Engineer: The site on LptA, a lipopolysaccharide export protein from Halomonas, combines greasy side chains, charged ones and strand edges with backbone hydrogen bonds to satisfy. How does a 63-residue minibinder cover all that?

The target sequence is: MKANAFFYGSLFSLALVLSASTVYAAPSDPVHVEADQLDIDQRAGTAVYRGNVEIRQGEMRLRGDQVEIERNEAGELSRATAIGDRAYMRHRPDGQEELMEGQARQIIYHLAERRVELINRAELTQAGDRFTGGRLEYFIDREVVQARSDVEGSENQRIRMTLQPEKPSK

The starting binder is: MSESEFDDFEFLLARLMRAVDVIAERADDDGDDDVEAIREALRSMGFEIVFNNGNHLKFKSEQ

The predicted pose of the binder on its target:
Amino acid sequence: MKANAFFYGSLFSLALVLSASTVYAAPSDPVHVEADQLDIDQRAGTAVYRGNVEIRQGEMRLRGDQVEIERNEAGELSRATAIGDRAYMRHRPDGQEELMEGQARQIIYHLAERRVELINRAELTQAGDRFTGGRLEYFIDREVVQARSDVEGSENQRIRMTLQPEKPSK
Amino acid sequence: MSESEFDDFEFLLARLMRAVDVIAERADDDGDDDVEAIREALRSMGFEIVFNNGNHLKFKSEQ
């Protein structure tokens, strides 16, 4: 039964129409994915991109040796994990000069909690502020960074902050 | 600001999972594993997926 010809076709048509004038959010840019392999486990609700993974959409970029995406029991997207030496994420909204960037051996996005963990040799730059440590947590809704230097690996990593002198940090 | 930046990542992740759903659906249809048909369906959704070591799709759905 091949009724899948309607996959997101309306979305593409809508994007073409919106190129003339936009009063709402622009359509999403195409997604580029490069990887060596994609493993899908429907029963576990997981998909794992493996091998020199790069995922890009517009100014958003996610890189690692592996990127895993998981669903919860209700079938909703619940967690994404990037692993590498180091895994990397970035975004520059609206083309402004300041980037949001993160690097760590492991980057975990917990969607329900709207919380990002960066684990092991973690570095986060946001709005000109720079944080480093063994583990960083970013709570999206509160715009709060929590940092720990001794959580994993028993590394000799100090917590460092560099604040932008001309603007308050968020 | 920061909130909207992560909303964009959430939309990206949702789109990535949708691509997985399309792949899984086509892999179950009569056992057809035509990788090029899957790639074309994904491309019509705005996805360009490149497998650097050939076309390697693995499914663990039978157990």
């Amino acid at each position: 039964m091949k009724a899948n010809a309607f996959f997101y076709g309306s979305l593409f048509s809508l994007a073409l129409v919106l190129s003339a004038s936009t009063v709402y959010a622009a359509p999403s840019d195409p997604v580029h994915v490069e990887a060596d392999q994609l493993d899908i486990d429907q029963r576990a609700g997981t998909a794992v991109y493996r091998g020199n993974v790069e995922i890009r959409q517009g100014e958003m970029r996610l890189r690692g040796d592996q990127v895993e995406i998981e669903r919860n029991e209700a079938g909703e997207l619940s967690r994404a994990t990037a692993i590498g030496d180091r895994a990397y994420m970035r975004h520059r909204p609206d083309g402004q000069e300041e980037l949001m960037e993160g690097q760590a051996r492991q980057i975990i996005y917990h969607l329900a909690e709207r919380r990002v963990e960066l684990i092991n040799r973690a570095e986060l730059t946001q709005a000109g502020d720079r944080f480093t440590g063994g583990r960083l947590e970013y709570f999206i809704d509160r715009e709060v960074v929590q940092a720990r230097s001794d959580v994993e690996g028993s590394e000799n990593q100090r917590i460092r902050m560099t604040l932008q002198p001309e603007k308050p940090s968020k | 600001m920061s909130e909207s930046e992560f909303d964009d990542f959430e939309f990206l992740l949702a789109r990535l999972m949708r691509a997985v759903d399309v792949i899984a659906e086509r892999a179950d249809d009569d056992g057809d594993d035509d990788v090029e048909a899957i790639r074309e369906a994904l491309r019509s959704m705005g996805f360009e997926i490149v497998f650097n070591n050939g076309n390697h799709l693995k499914f663990k759905s039978e157990q």

Analyst: Every structure and binding outcome here comes from computation, not measurement. The binder's helix lays F6, F9, L12, L13 and L16 against a largely hydrophobic target surface, while its two strands pair with the target backbone along V31 to A35 and L38 to I40. Each step is compared with the parent, the best design so far.

Engineer: Does M17D/Q63D leave the binder better or worse than the parent?

Analyst: Neither; predicted binding is about equal. Helix residue M17 rests on target I69, E70, R71 and L77. Aspartate keeps I69 and L77 and forms a salt bridge with R71, perhaps compensating for the lost hydrophobic bulk. Binder position 63 only grazes target R43 either way. The parent stays.

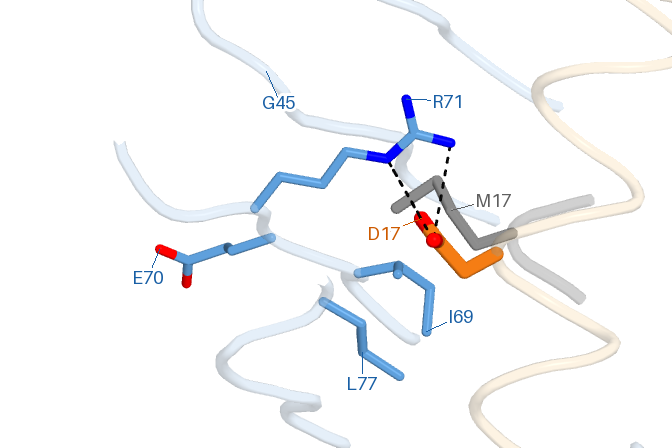
M17D near target I69, R71 and L77, with the old side chain gray, the new one orange and target residues blue. These views use one predicted model apiece and draw its polar contacts as dashes; only those that persist from model to model count as bonds in the text.

Engineer: Does D28K/E48D make it bind better?

Analyst: No, modelled binding stays about the same, so neither is kept. Binder loop residue 28 loses a marginal contact with target Q42. In the first strand, D48 retains the backbone bonds to target V31 and V33 and adds a hydrogen bond to H32, without evident benefit.

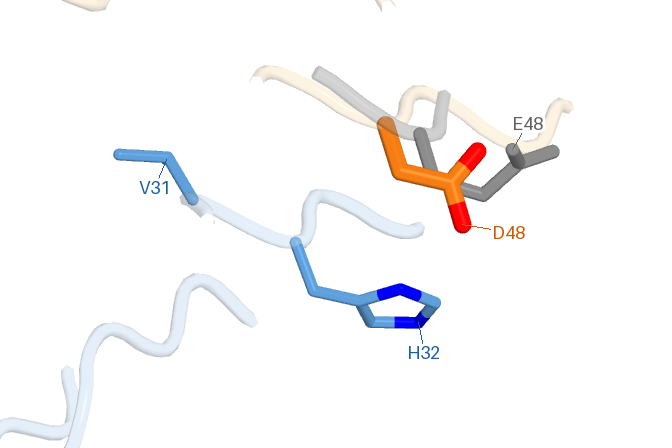
E48D beside target V31 and H32.

Engineer: Is E48V/H56P tolerated without loss of affinity?

Analyst: Yes, with predicted affinity essentially unchanged. V48 keeps the strand pairing and leans on target H32. In the binder's loop, P56 gives up histidine's packing on target Q37 but keeps the backbone bond to L38, as proline can still accept one through its carbonyl. The parent stands.

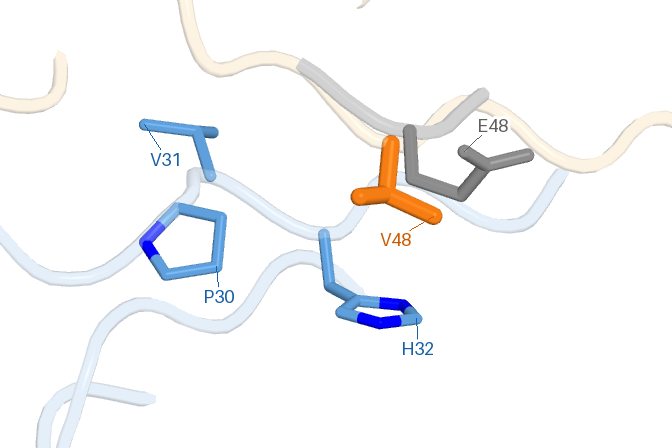
E48V near target P30, V31 and H32, with the old binder laid onto the new pose.

Engineer: How would L57M change engagement with the target?

Analyst: Predicted engagement is about level, though doubtful because the variant's placement is uncertain. L57, in the binder's second strand, packs against target L38. Methionine is also hydrophobic, but its contacts cannot be read, and it is not adopted.

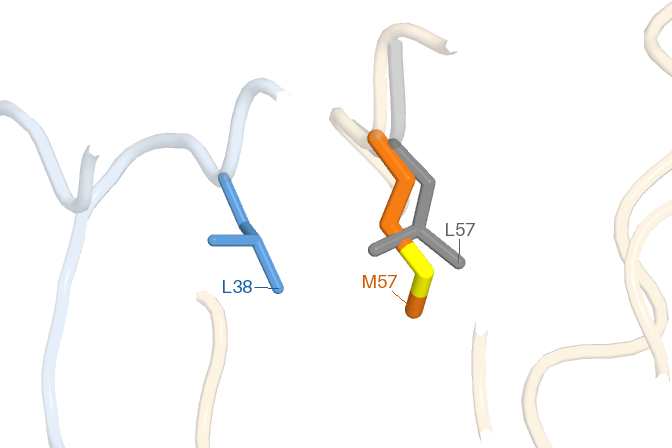
L57M beside target L38.

Engineer: Is the K58R variant a stronger binder than the parent, or a weaker one?

Analyst: A stronger one, by prediction. Second-strand K58 lies against target Q37 and D39. Arginine preserves the backbone bonds to L38 and I40 and adds a salt bridge with D39, which its broad guanidinium group may reach more easily. K58R enters the parent.

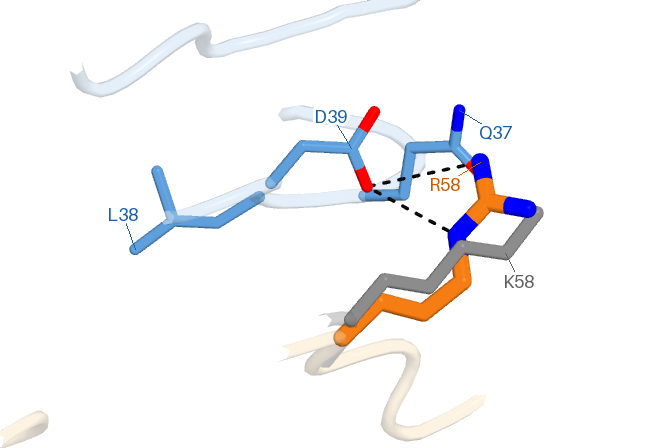
K58R beside target Q37, L38 and D39.

Engineer: What would you expect from E5D/I23L/L57M?

Analyst: Expect much weaker binding, with no reliable pose. In the parent, helix residues E5 and I23 touch target H91 and P93, and I40, respectively, while L57 meets L38. Even conservative substitutions alter reach and branching, but the blame cannot be assigned to any one. All are dropped.

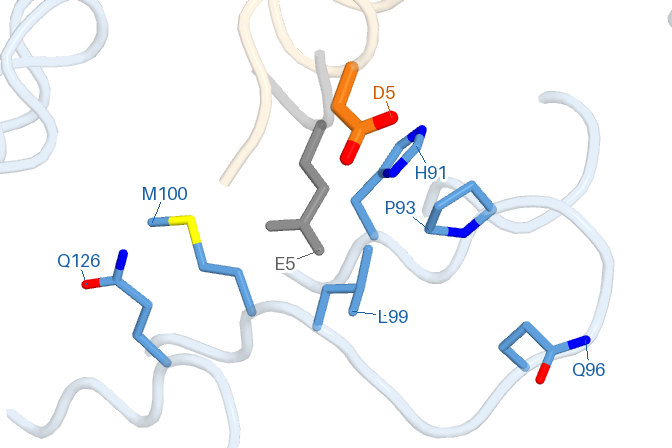
E5D near target H91, P93 and Q96.

Engineer: Is binding better or worse with L12M/M17F/G46M?

Analyst: Far worse in the prediction, with no dependable placement, so the parent stays. Binder L12 normally fits against target V31, I55 and M60, M17 against I69, E70 and R71, and loop residue G46 bonds to the V31 backbone. Extra bulk could crowd the helix or the start of the strand pairing.

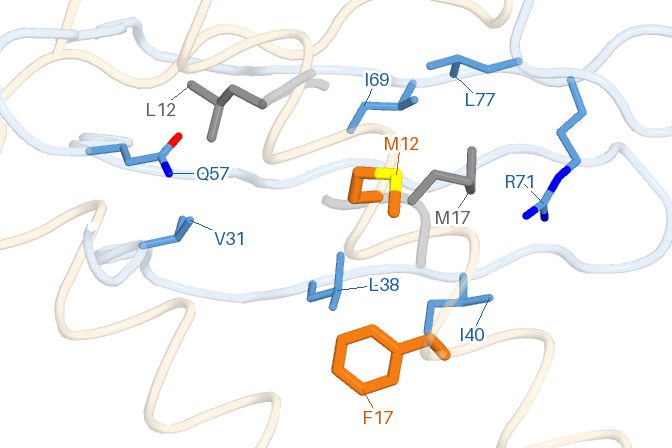
L12M and M17F near target V31, I69 and R71, with the variant laid onto the earlier design's pose.

Engineer: Does E48V/L57I/E62K improve binding?

Analyst: Yes, computed binding goes up, and all three carry forward. V48 keeps glutamate's contacts with target V31, H32 and V33, I57 sits more loosely on L38, and tail residue 62 shifts from brushing R43 to brushing Q42. Binder S61 gains hydrogen bonds to target D41 and Q42. Beta-branched residues suit strands, which may help, but no substitution can be credited alone.

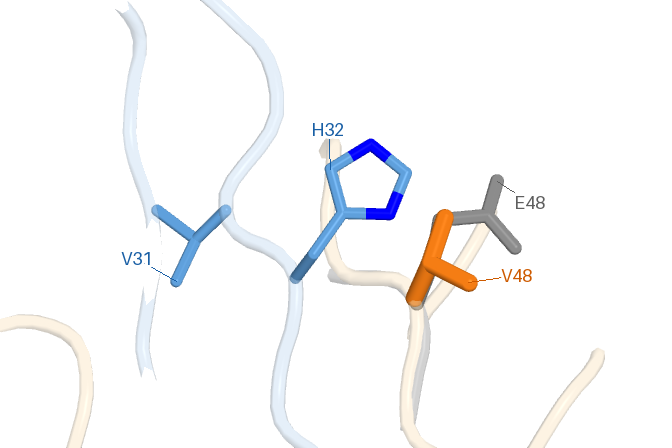
E48V beside target V31 and H32.

Engineer: Is I23Y tolerated?

Analyst: No, predicted affinity falls sharply and no convincing pose remains. Helix residue I23 only skims target L38 and I40, but light contact need not mean spare room. A large ring with a hydroxyl probably fits poorly there. Isoleucine stays.

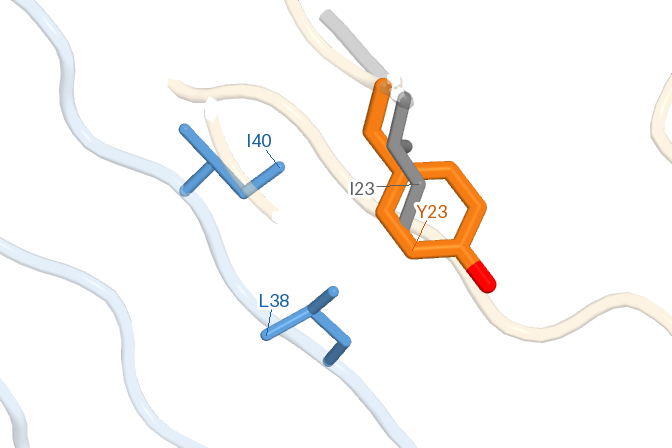
I23Y near target L38 and I40.

Engineer: How would V50E change engagement?

Analyst: It leaves modelled engagement about unchanged. This first-strand position bonds to target V33 and A35 through its backbone, and glutamate does likewise. Its charge lands near target E34, seemingly at little cost. The parent keeps valine.

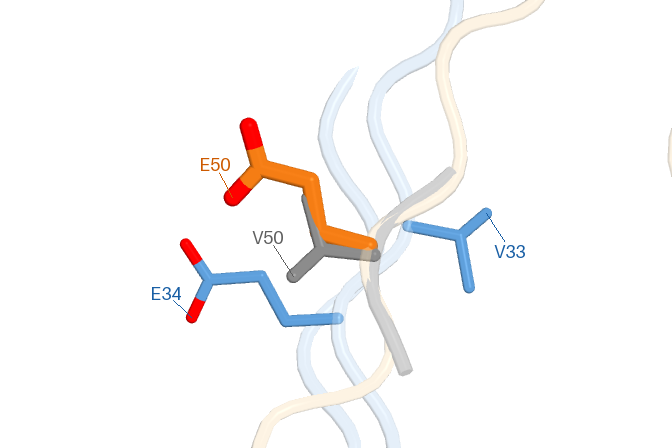
V50E beside target V33 and E34.

Engineer: Is D7Y/F9D stronger or weaker than the parent?

Analyst: Much weaker, as predicted, and without a trustworthy pose. On the binder's helix, D7 contacts target Y24 and pairs with R114, while F9 nestles among M60, M89, R90, H91 and M100. Putting a carboxylate in that largely hydrophobic pocket is a plausible cause, though D7Y is not separated from it. Both are discarded.

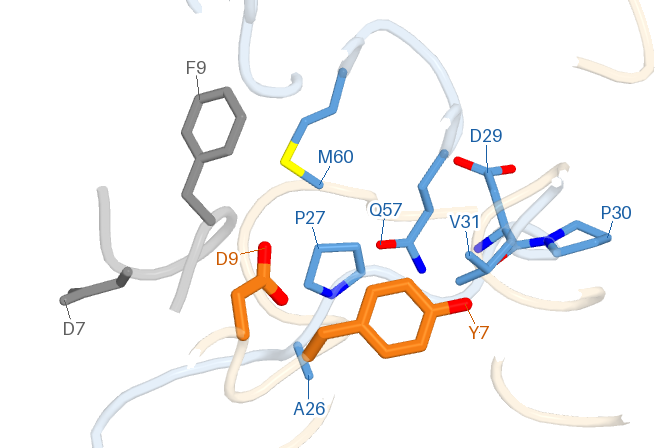
F9D and D7Y with target P27, V31, Q57 and M60, the variant laid onto the earlier design's pose.

Engineer: What would you expect if A24F/R58F were applied?

Analyst: Expect far weaker binding; the complex no longer settles into a credible arrangement. Helix residue A24 has only slight contact with target Q42, and a ring may not fit there. Phenylalanine at binder position 58 cannot replace the salt bridge with target D39. Either could matter, and neither is kept.

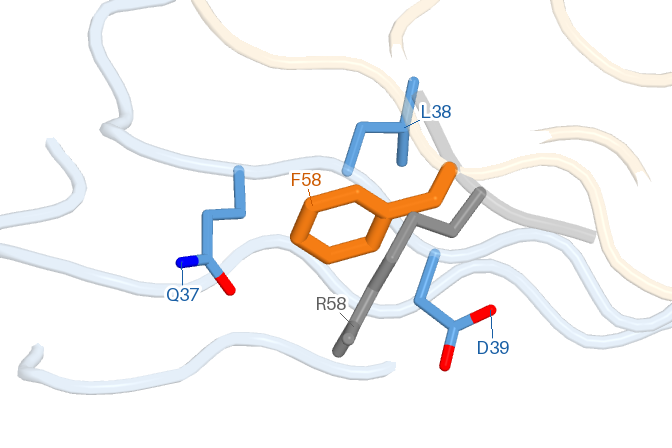
R58F beside target Q37, L38 and D39.

Engineer: Does G46T leave binding better or worse?

Analyst: Far worse, computationally, with the pose unresolved. Binder G46 bonds to the target V31 backbone just before the first strand. Glycine permits backbone angles and close approaches that other residues resist, which could also account for the result with the variant containing G46M. Glycine stays.

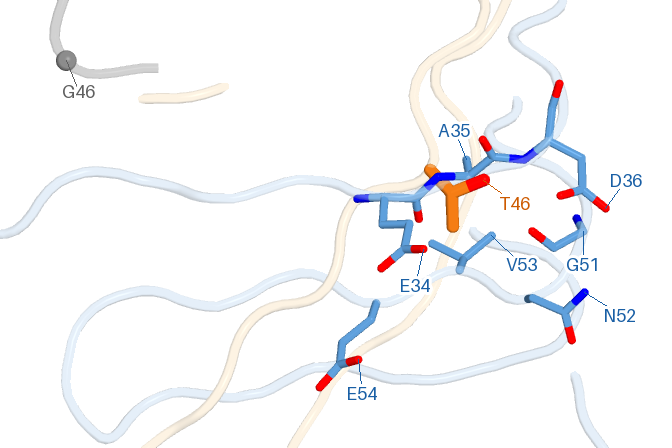
G46T with target E34, A35, D36 and N52, the variant laid onto the earlier design's pose.

Engineer: Does K60F make it bind better?

Analyst: No, it is predicted to bind worse. K60, just past the binder's second strand, lies on target D41, near the like charge of R50. Phenylalanine keeps the backbone bond to I40 but sets a nonpolar ring against D39 and D41. Those acids presumably prefer lysine, which is retained.

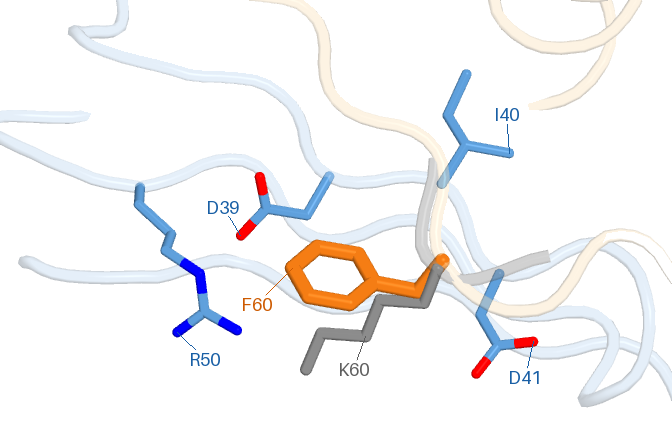
K60F among target D39, I40, D41 and R50.

Engineer: Is D7S/H56P tolerated without loss of affinity?

Analyst: Yes, and predicted affinity even improves, so both join the parent. S7 gives up aspartate's contacts with target Y24 and its salt bridge with R114. P56 keeps the backbone bond to target L38, while binder N52 and N53 gain contacts with target D36. Proline may stiffen this loop, but it brought no gain alongside E48V earlier, so the credit belongs to the pair.

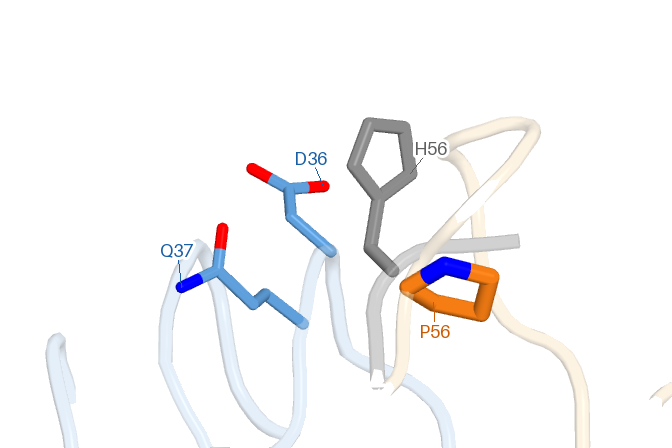
H56P near target D36 and Q37.

Engineer: How would M17N/N52R change engagement?

Analyst: It greatly weakens predicted engagement, leaving no secure pose, and the parent stays. Binder M17 had covered target I69, E70, R71 and L77, while binder loop residue N52 had bonded to target A35 and D36. One substitution makes a greasy contact polar and the other adds bulk and charge; this step cannot separate them.

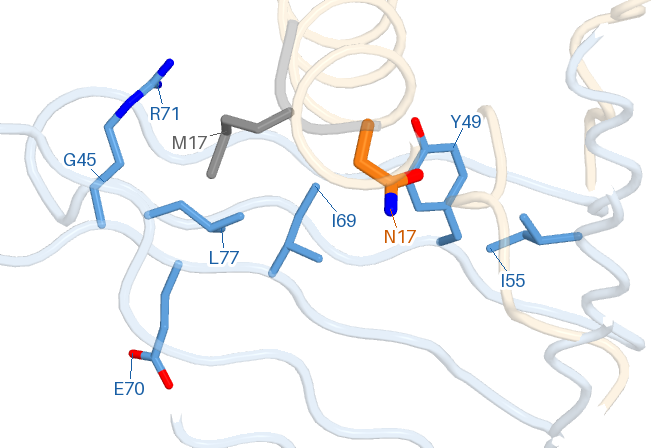
M17N near target I69, R71 and L77, with the variant laid onto the earlier design's pose.

Engineer: Is N52R alone stronger or weaker than the parent?

Analyst: Stronger in the model, and it is kept. Arginine retains the backbone bond to target A35, forms salt bridges with E34 and D36, and reaches the backbone of target G51 and N52. This points to M17N as the previous step's liability. Asparagine may surrender hydrophobic packing without the salt bridge to target R71 that aspartate offered.

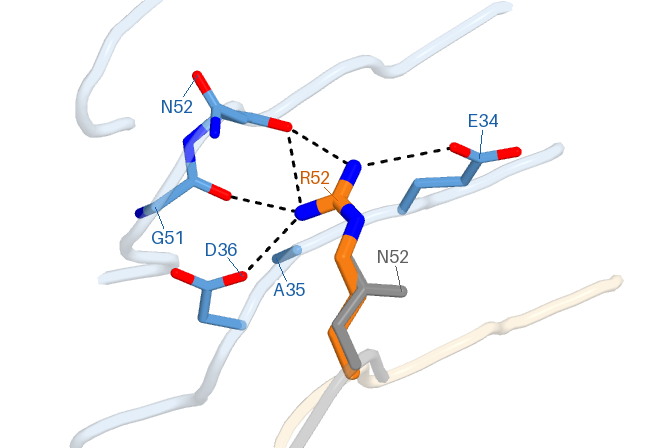
N52R among target E34, A35, D36, G51 and N52.

Engineer: Which design comes out best overall?

Analyst: This last one, carrying D7S/E48V/N52R/H56P/L57I/K58R/E62K. It has a confidently modelled interface and is predicted to bind far better than the start.

Its sequence is: MSESEFSDFEFLLARLMRAVDVIAERADDDGDDDVEAIREALRSMGFVIVFRNGNPIRFKSKQ

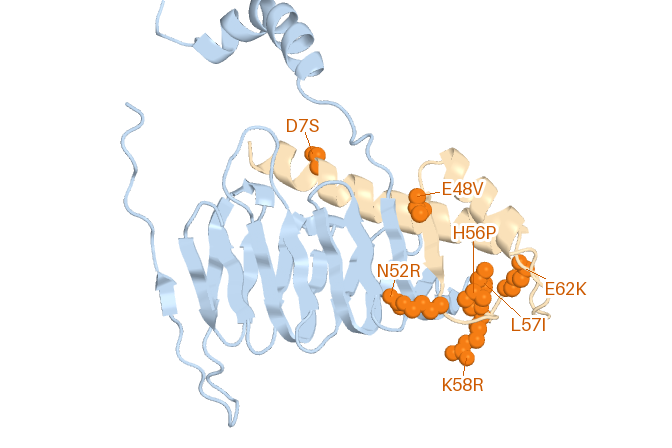
The final complex, with the target pale blue, the binder pale orange and side chains that differ from the start as orange spheres.

Engineer: So what does this target want from a binder?

Analyst: The predictions favor a hydrophobic helix face, with aromatic F6 and F9 and aliphatic L12, L13, L16, M17 and V20, flanked by E10 and D21 pairing with target R114 and R71. They also favor intact backbone pairing through binder positions 46, 48, 50, 56, 58 and 60. Glycine suits 46, while 48 and 50 accept either valine or an acid.

Along the target's acidic strand, they favor positive side chains: arginine at binder position 52 for target E34 and D36, lysine at 60 beside D41, and arginine at 58, although its salt bridge with D39 is absent from the final model. They argue against threonine at binder position 46, aromatic rings at 23 and 60, probably asparagine at 17 and, less certainly, a charge in place of F9.